# Editing a minibinder against a DUF7709 domain-containing protein

The target was a DUF7709 domain-containing protein.

Target sequence: MRAEDVLADDTNEATFDGVTVRKGTVGAFLANVRVWSDSTASKDDQLLAEREIIQSLPALKAIGLLDVFEPKDFRLRELIAKAGVPQ

Starting minibinder: SMREVEISIIAAVIYEEAAFAVELEKGLDEAKEKIKEYMEEIRKIAGESPELIEFAAEILFIVIRRIKPKSKETKEFLEKLKELVEEIFGVSS

The predicted pose of the binder on its target:
């Protein structure tokens, strides 16, 4: 799931620290984490969710979400660290 | 707890709404009304638990304070959001 899948309004983009971010990025991230961590989801769905989480990390960092909310899930923290985005 | 997770999820959505409104310097009144509705949802989740009410107010003050205003108008917007937290959760900042 991506931000534009959550919102269809093209006026919901802004640039944070040189990164263009669409409103809905947080909702999409949270939905993708749910699928990624759900052992009952298909492997294809889990892999897509993982890729979309990684792709969203620069936007989440740019809006400051990762500075405000520290993930408690060890696997999620490791994924973020391996993607090269500071926690 | 499950309710703390639910509250934190909505607080993250509030953070995004406020951060976008401040960055764009547009739709501040509309954003305030939408954020108020989200705060009222959190208040319902907290119920009559003093611990959850305090947790919710605390996380909301944290997210609001992390947003840097860009103008007098966005500064006033952020102050209004803090006032909403105080009103809805019965606390003072």
């Amino acid at each position: 799931m991506r931000a534009e899948d959550v919102l269809a309004d093209d006026t919901n983009e802004a640039t944070f620290d040189g990164v263009t971010v669409r409103k809905g990025t947080v909702g999409a991230f949270l939905a993708n984490v749910r699928v990624w961590s759900d052992s009952t989801a298909s492997k294809d769905d889990q892999l897509l969710a993982e890729r979309e989480i990684i792709q969203s990390l620069p936007a989440l960092k740019a809006i400051g979400l990762l500075d405000v909310f520290e993930p408690k899930d060890f696997r999620l923290r490791e994924l973020i660290a391996k993607a090269g985005v500071p926690q | 707890s499950m309710r703390e997770v639910e509250i934190s999820i909505i607080a993250a959505v509030i953070y995004e709404e406020a951060a976008f409104a401040v960055e764009l310097e547009k739709g501040l009144d509309e954003a305030k009304e939408k954020i108020k509705e989200y705060m009222e949802e959190i208040r319902k989740i907290a119920g009559e638990s003093p611990e959850l009410i305090e947790f919710a107010a605390e996380i909301l003050f944290i997210v609001i304070r992390r947003i840097k205003p860009k103008s007098k108008e966005t500064k006033e917007f952020l102050e209004k959001l803090k006032e909403l937290v105080e009103e809805i959760f019965g606390v003072s900042s």

Every structure here was computed rather than measured, so read each effect on binding as a prediction.

## 1. Tyrosine in place of Glu17

The first mutant put tyrosine in place of the binder's Glu17. Predicted verdict: strongly destabilizing for binding. In the starting design, this helix 1 glutamate formed a salt bridge with target Lys23. The mutant could not be placed reliably on the target, but losing the negative charge was a likely cause. The starting design remained the incumbent, the one to beat.

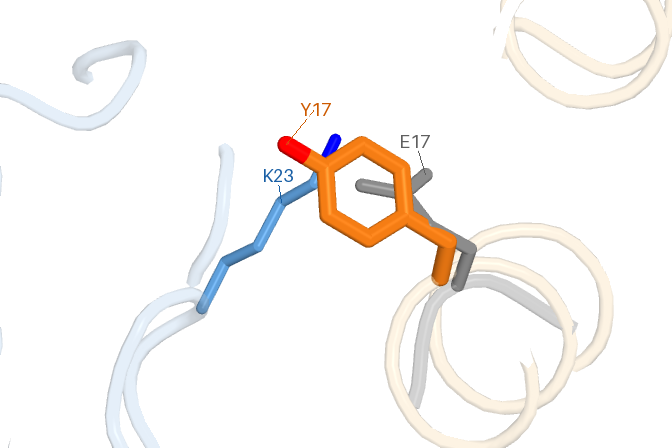
Tyrosine in place of binder Glu17 near target Lys23, with the old side chain gray, the new one orange and the target's residues blue. Throughout, dashed lines are the polar contacts of just the one model drawn; the text follows the consensus of the predictions, so the two can differ.

## 2. Phenylalanine in place of Glu23 and Val63

Introducing phenylalanine in place of both Glu23 and Val63 of the binder brought a decline in predicted binding. Glu23, on helix 1, had rested against target Phe16, and Val63, on helix 3, against target Val68 and Phe69. The rings may have been too bulky, though no dependable complex emerged and neither edit could be blamed alone.

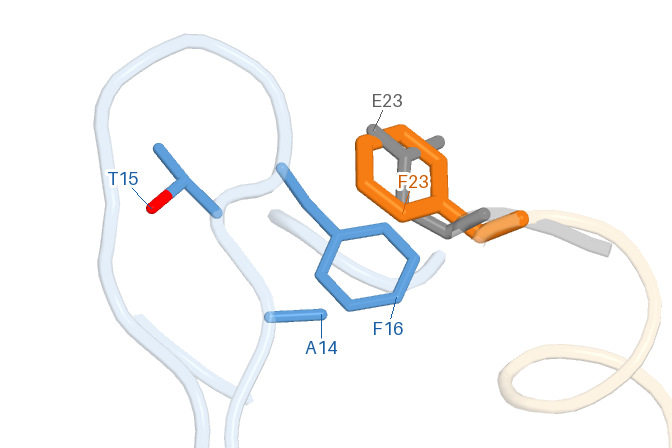
Phenylalanine in place of binder Glu23, beside target Ala14, Thr15 and Phe16.

## 3. Phenylalanine in place of Tyr15, tryptophan in place of Ala19

Next came phenylalanine in place of Tyr15 and tryptophan in place of Ala19, both on binder helix 1. Computed verdict: a large loss. Tyr15 had hydrogen-bonded to the backbone of target Ile63 and lain against target Ile63, Gly64, Leu65 and Val68, while Ala19 only grazed target Phe16. The mutant's placement was uncertain, leaving both the missing hydroxyl and crowding by tryptophan as suspects.

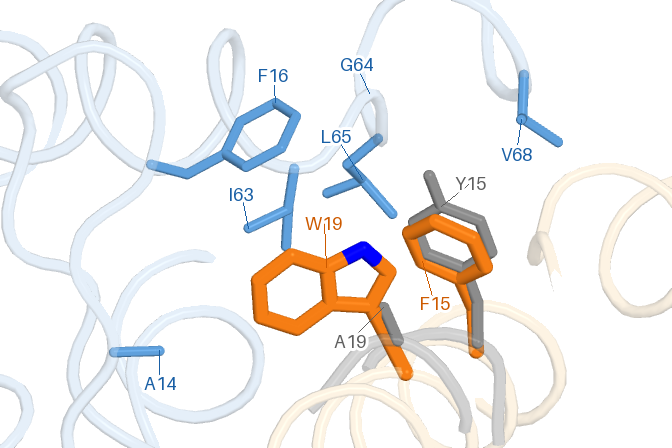
Phenylalanine in place of binder Tyr15 and tryptophan in place of Ala19, with target Phe16, Ile63 and Val68.

## 4. Aspartate in place of Val63

So, aspartate in place of binder Val63 versus the incumbent: the mutant was predicted to bind more weakly. Valine had met the greasy side chains of target Val68 and Phe69. The new contacts were unresolved, but a carboxylate would probably pay a price for shedding water beside such neighbors.

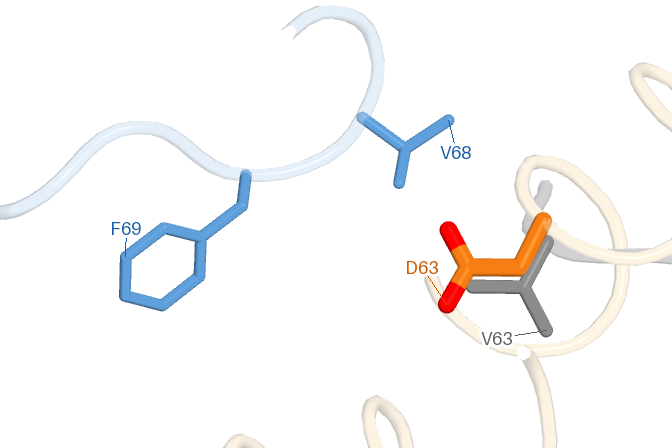
Aspartate in place of binder Val63, near target Val68 and Phe69.

## 5. Alanine in place of Ile59

The model suggested that alanine in place of binder Ile59 left affinity about where it was. The helix 3 isoleucine had touched target Phe69, whereas alanine made no lasting contact. Elsewhere, binder Glu17 gained packing against target Lys23. The isoleucine's contact seemed dispensable, but the edit was not kept.

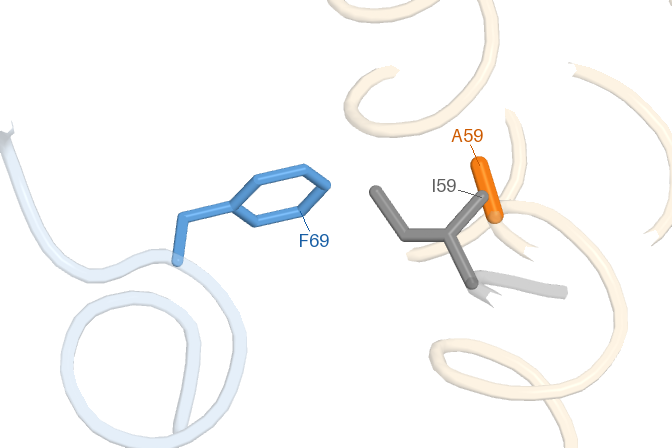
Alanine in place of binder Ile59, with target Phe69.

## 6. Asparagine in place of Glu16

The binder bearing asparagine in place of Glu16 was predicted to engage the target far less tightly than the incumbent. From helix 1, Glu16 had nestled against target Lys23, Gly24 and Val26, hydrogen-bonding to the backbone of Gly24, Thr25 and Val26. Backbone NH groups at the start of a helix, as here, suit a carboxylate. Shorter, neutral asparagine probably could not substitute, although its position was uncertain.

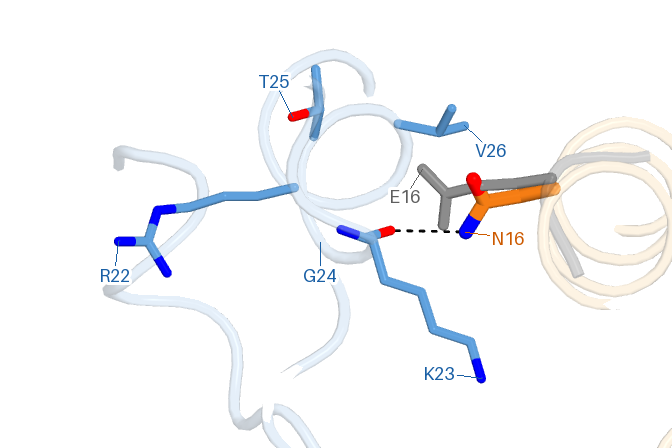
Asparagine in place of binder Glu16, alongside target Arg22 through Val26.

## 7. Leucine in place of Phe20

The edit was leucine in place of binder Phe20, and the modeled effect was destabilizing for binding. The helix 1 ring had spread across target Glu13, Ala14, Phe16, Val21, Arg22 and Lys23. No trustworthy arrangement emerged for leucine, but the result suggested that this surface needed a broad, flat side chain as well as a hydrophobic one.

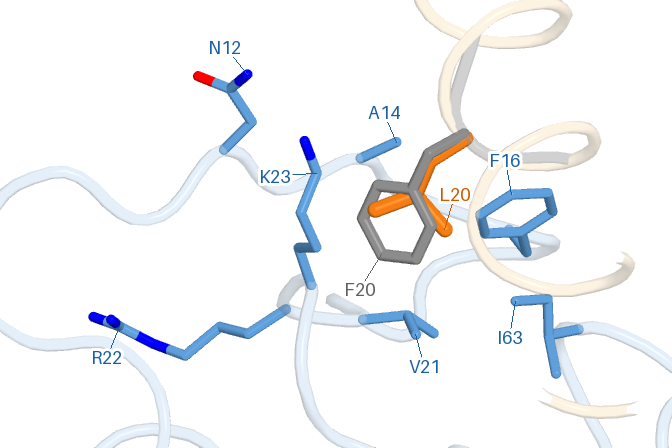
Leucine in place of binder Phe20, among target Ala14, Phe16, Val21 and Lys23.

## 8. Aspartate in place of Phe20 and Arg66

Putting aspartate in place of both Phe20 and Arg66 of the binder gave a steep decline in predicted binding. Phe20 had covered the patch around target Phe16, and Arg66, on helix 3, had leaned on target Val68. Short, charged side chains plausibly replaced that packing poorly, but the complex was too uncertain to show how, and the edits' effects could not be separated.

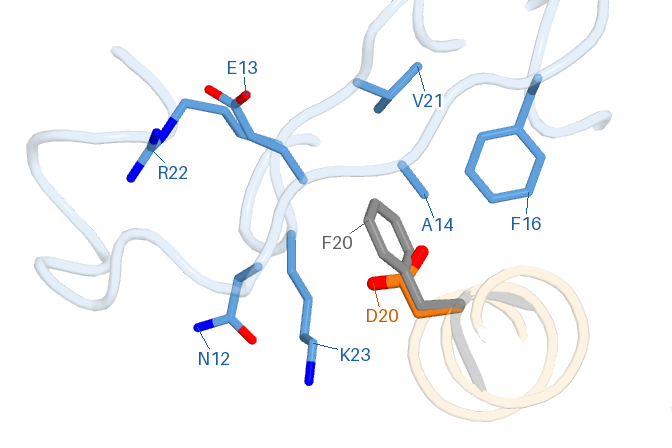
Aspartate in place of binder Phe20, laid onto the incumbent's pose near target Ala14, Phe16 and Val21.

## 9. Aspartate in place of Phe20, tyrosine in place of Leu24

This mutant paired aspartate in place of binder Phe20 with tyrosine in place of Leu24. Predicted verdict: a heavy loss. Leu24, one helical turn beyond Phe20, had contacted target Ala14. No clear binding mode was found. Trading the Phe20 ring for a charge was again a plausible cause, though tyrosine may have contributed.

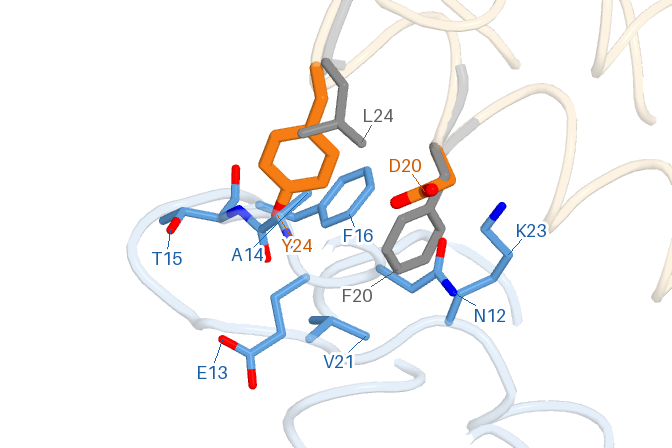
Aspartate in place of binder Phe20 and tyrosine in place of Leu24, laid onto the incumbent's pose by target Ala14, Phe16 and Val21.

## 10. Lysine in place of Glu16

Set against the incumbent, the mutant with lysine in place of binder Glu16 was expected to bind far more weakly. Lysine cannot accept the hydrogen bonds that glutamate apparently took from the target's Gly24 to Val26 backbone. Its own contacts remained unknown, but like asparagine it pointed to a need for the carboxylate.

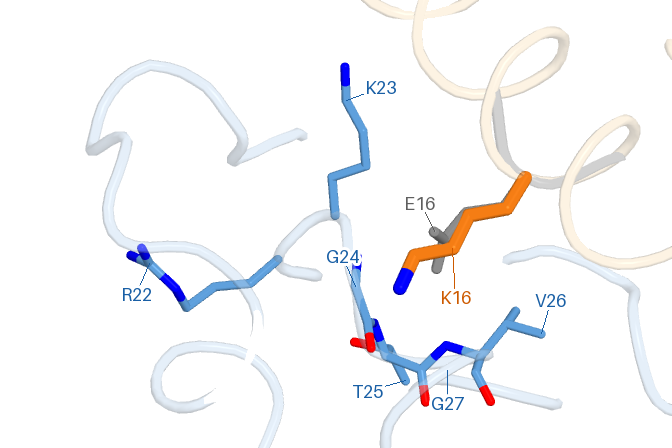
Lysine in place of binder Glu16, laid onto the incumbent's pose beside target Arg22 through Gly27.

## 11. Alanine in place of Leu24

According to the model, alanine in place of binder Leu24 left affinity lower than before. Leucine had reached target Ala14, and a lone methyl group probably fell short, although there was no reliable structure to confirm it.

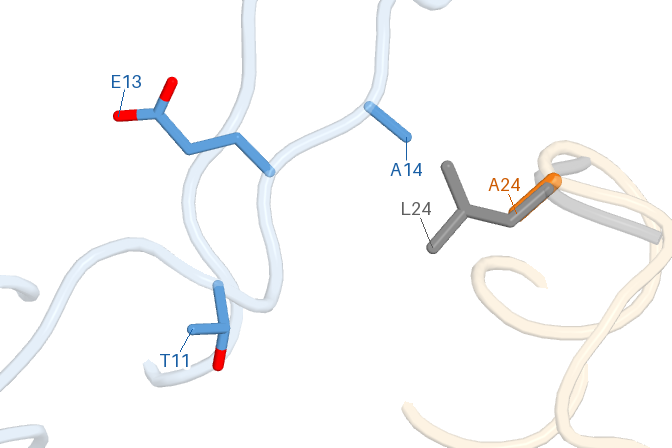
Alanine in place of binder Leu24, with target Thr11, Glu13 and Ala14.

## 12. Methionine in place of Tyr15

With methionine in place of Tyr15, the binder was predicted to engage the target more tightly than the incumbent. Methionine gave up the hydrogen bond and packing with target Ile63 but stayed against Gly64, Leu65 and Val68. Binder Ser8 picked up target Phe69, while binder Val63 lost touch with target Val68.

A flexible, nonpolar chain may have fitted this patch better. The hydroxyl was evidently not essential, so its loss alone seemed unlikely to explain mutant 3. This mutant became the incumbent.

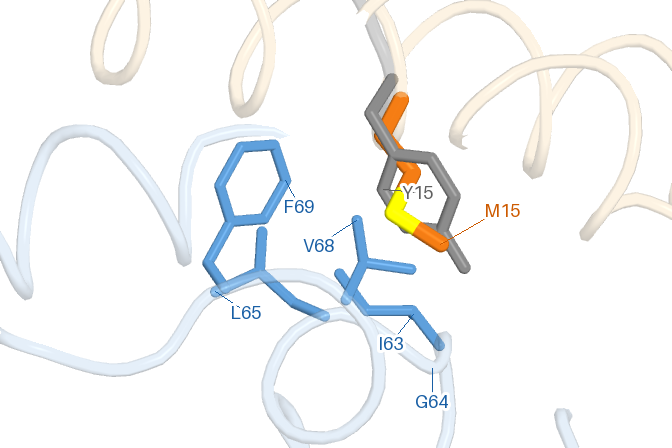
Methionine in place of binder Tyr15, with target Ile63, Gly64, Leu65, Val68 and Phe69.

## 13. Aspartate in place of Glu16, phenylalanine in place of Leu24

The edits, made on the Met15 binder, were aspartate in place of Glu16 and phenylalanine in place of Leu24. Computed verdict: sharply destabilizing for binding. Aspartate kept the charge but may have been too short to reach the target's Gly24 to Val26 backbone, and phenylalanine may have crowded target Ala14. With paired edits and no credible complex, both ideas stayed open.

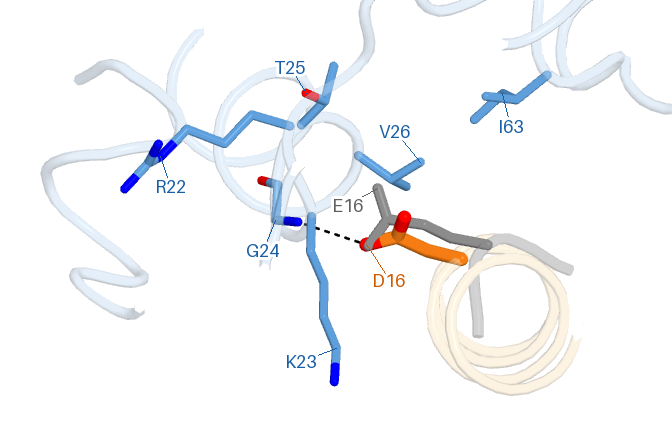
Aspartate in place of binder Glu16, near target Arg22 through Val26.

## 14. Arginine in place of Ala11

Introducing arginine in place of binder Ala11 produced a large drop in predicted binding. The helix 1 alanine had sat against target Phe69. Arginine instead hydrogen-bonded to the backbone of target Val68, the binder shifted, and its Ser8, Ala12 and Ile59 all lost contact with target Phe69. The new bond apparently could not repay the disrupted packing.

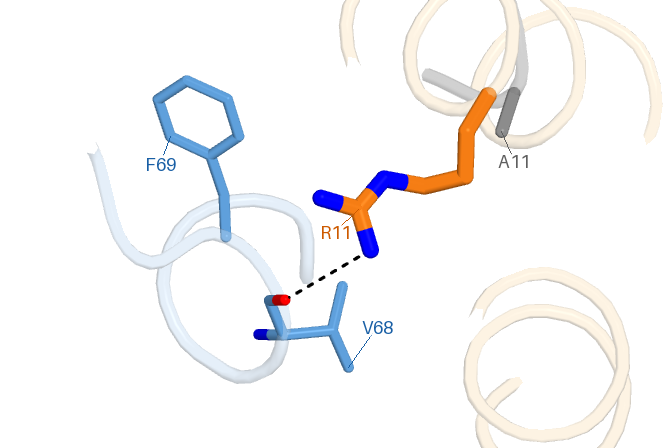
Arginine in place of binder Ala11, with target Val68 and Phe69.

## 15. Asparagine in place of Ile9

Next was asparagine in place of binder Ile9. Predicted verdict: a large gain. Both side chains touched target Leu30 from helix 1, so the local contact did not explain it. Elsewhere, binder Glu4 gained a salt bridge with target Lys72, and binder Lys34 no longer sat near the like charge of target Lys23, either of which may have helped. Asn9 joined Met15 in the incumbent.

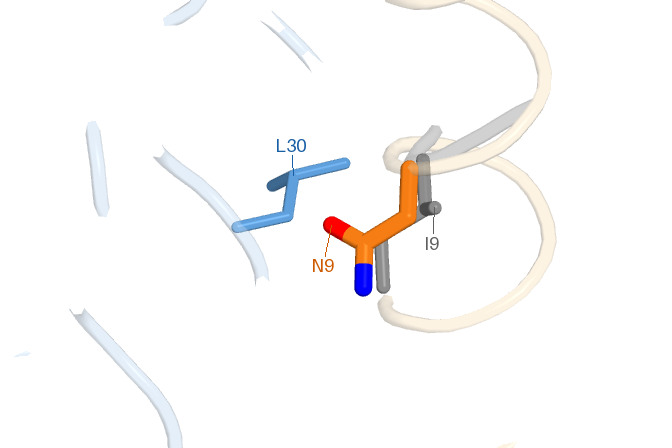
Asparagine in place of binder Ile9, beside target Leu30.

## 16. Lysine in place of Ile62, tyrosine in place of Arg66

So, lysine in place of Ile62 and tyrosine in place of Arg66, both on binder helix 3, versus the incumbent: the mutant was predicted to bind tighter. Ile62 had only brushed target Val68, whereas lysine lay against it and hydrogen-bonded to its backbone. Tyrosine kept arginine's contact with target Val68, extended to Gly64 and Asp67, and hydrogen-bonded to Asp67.

Binder Ala12 also reached target Leu65, and binder Met15 reached target Phe69, although binder Lys34 was again near target Lys23. The wider contact probably helped, but neither edit could claim the credit alone. Both were kept.

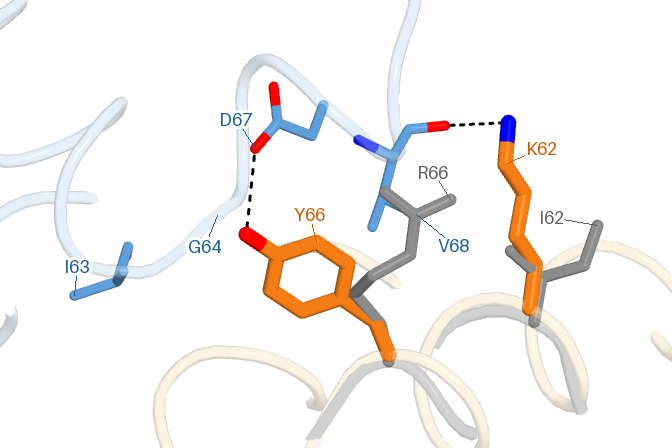
Lysine in place of binder Ile62 and tyrosine in place of Arg66, with target Gly64, Asp67 and Val68.

## What this target wants from a binder

The best design overall was mutant 16, carrying Asn9, Met15, Lys62 and Tyr66. It was predicted to bind far better than the start, with a confidently modeled interface.

Final sequence: SMREVEISNIAAVIMEEAAFAVELEKGLDEAKEKIKEYMEEIRKIAGESPELIEFAAEILFKVIRYIKPKSKETKEFLEKLKELVEEIFGVSS

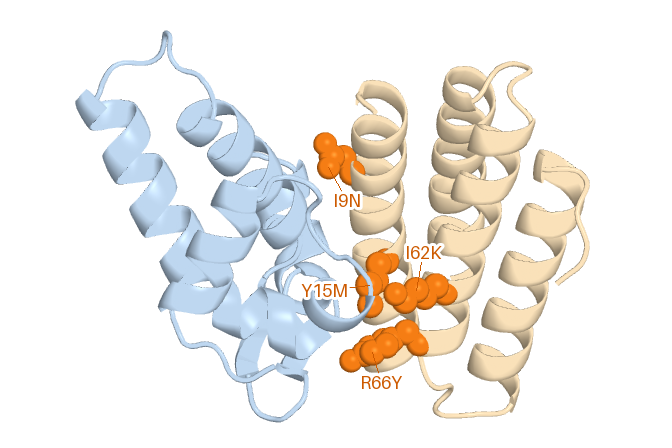
The final complex, with the target pale blue, the binder pale orange and the side chains that differ from the start as orange spheres.

The predictions favored an interface carried by binder helix 1: glutamate at 16 for the target's Gly24 to Val26 backbone, a negative charge at 17 for target Lys23, an aromatic ring at 20 for the surface around target Phe16, and leucine at 24 for target Ala14.

Around target Val68 and Phe69, they favored a small binder residue at 11, flexible methionine at 15, and lysine at 62 together with tyrosine at 66, while position 59 tolerated trimming. Near target Leu30, they preferred asparagine to isoleucine at binder position 9, for unclear reasons.

They argued against removing the binder's charge at 16 or 17, shrinking the side chains at 20 or 24, putting aspartate at 63, or giving up the close fit at 11 for a long, charged side chain.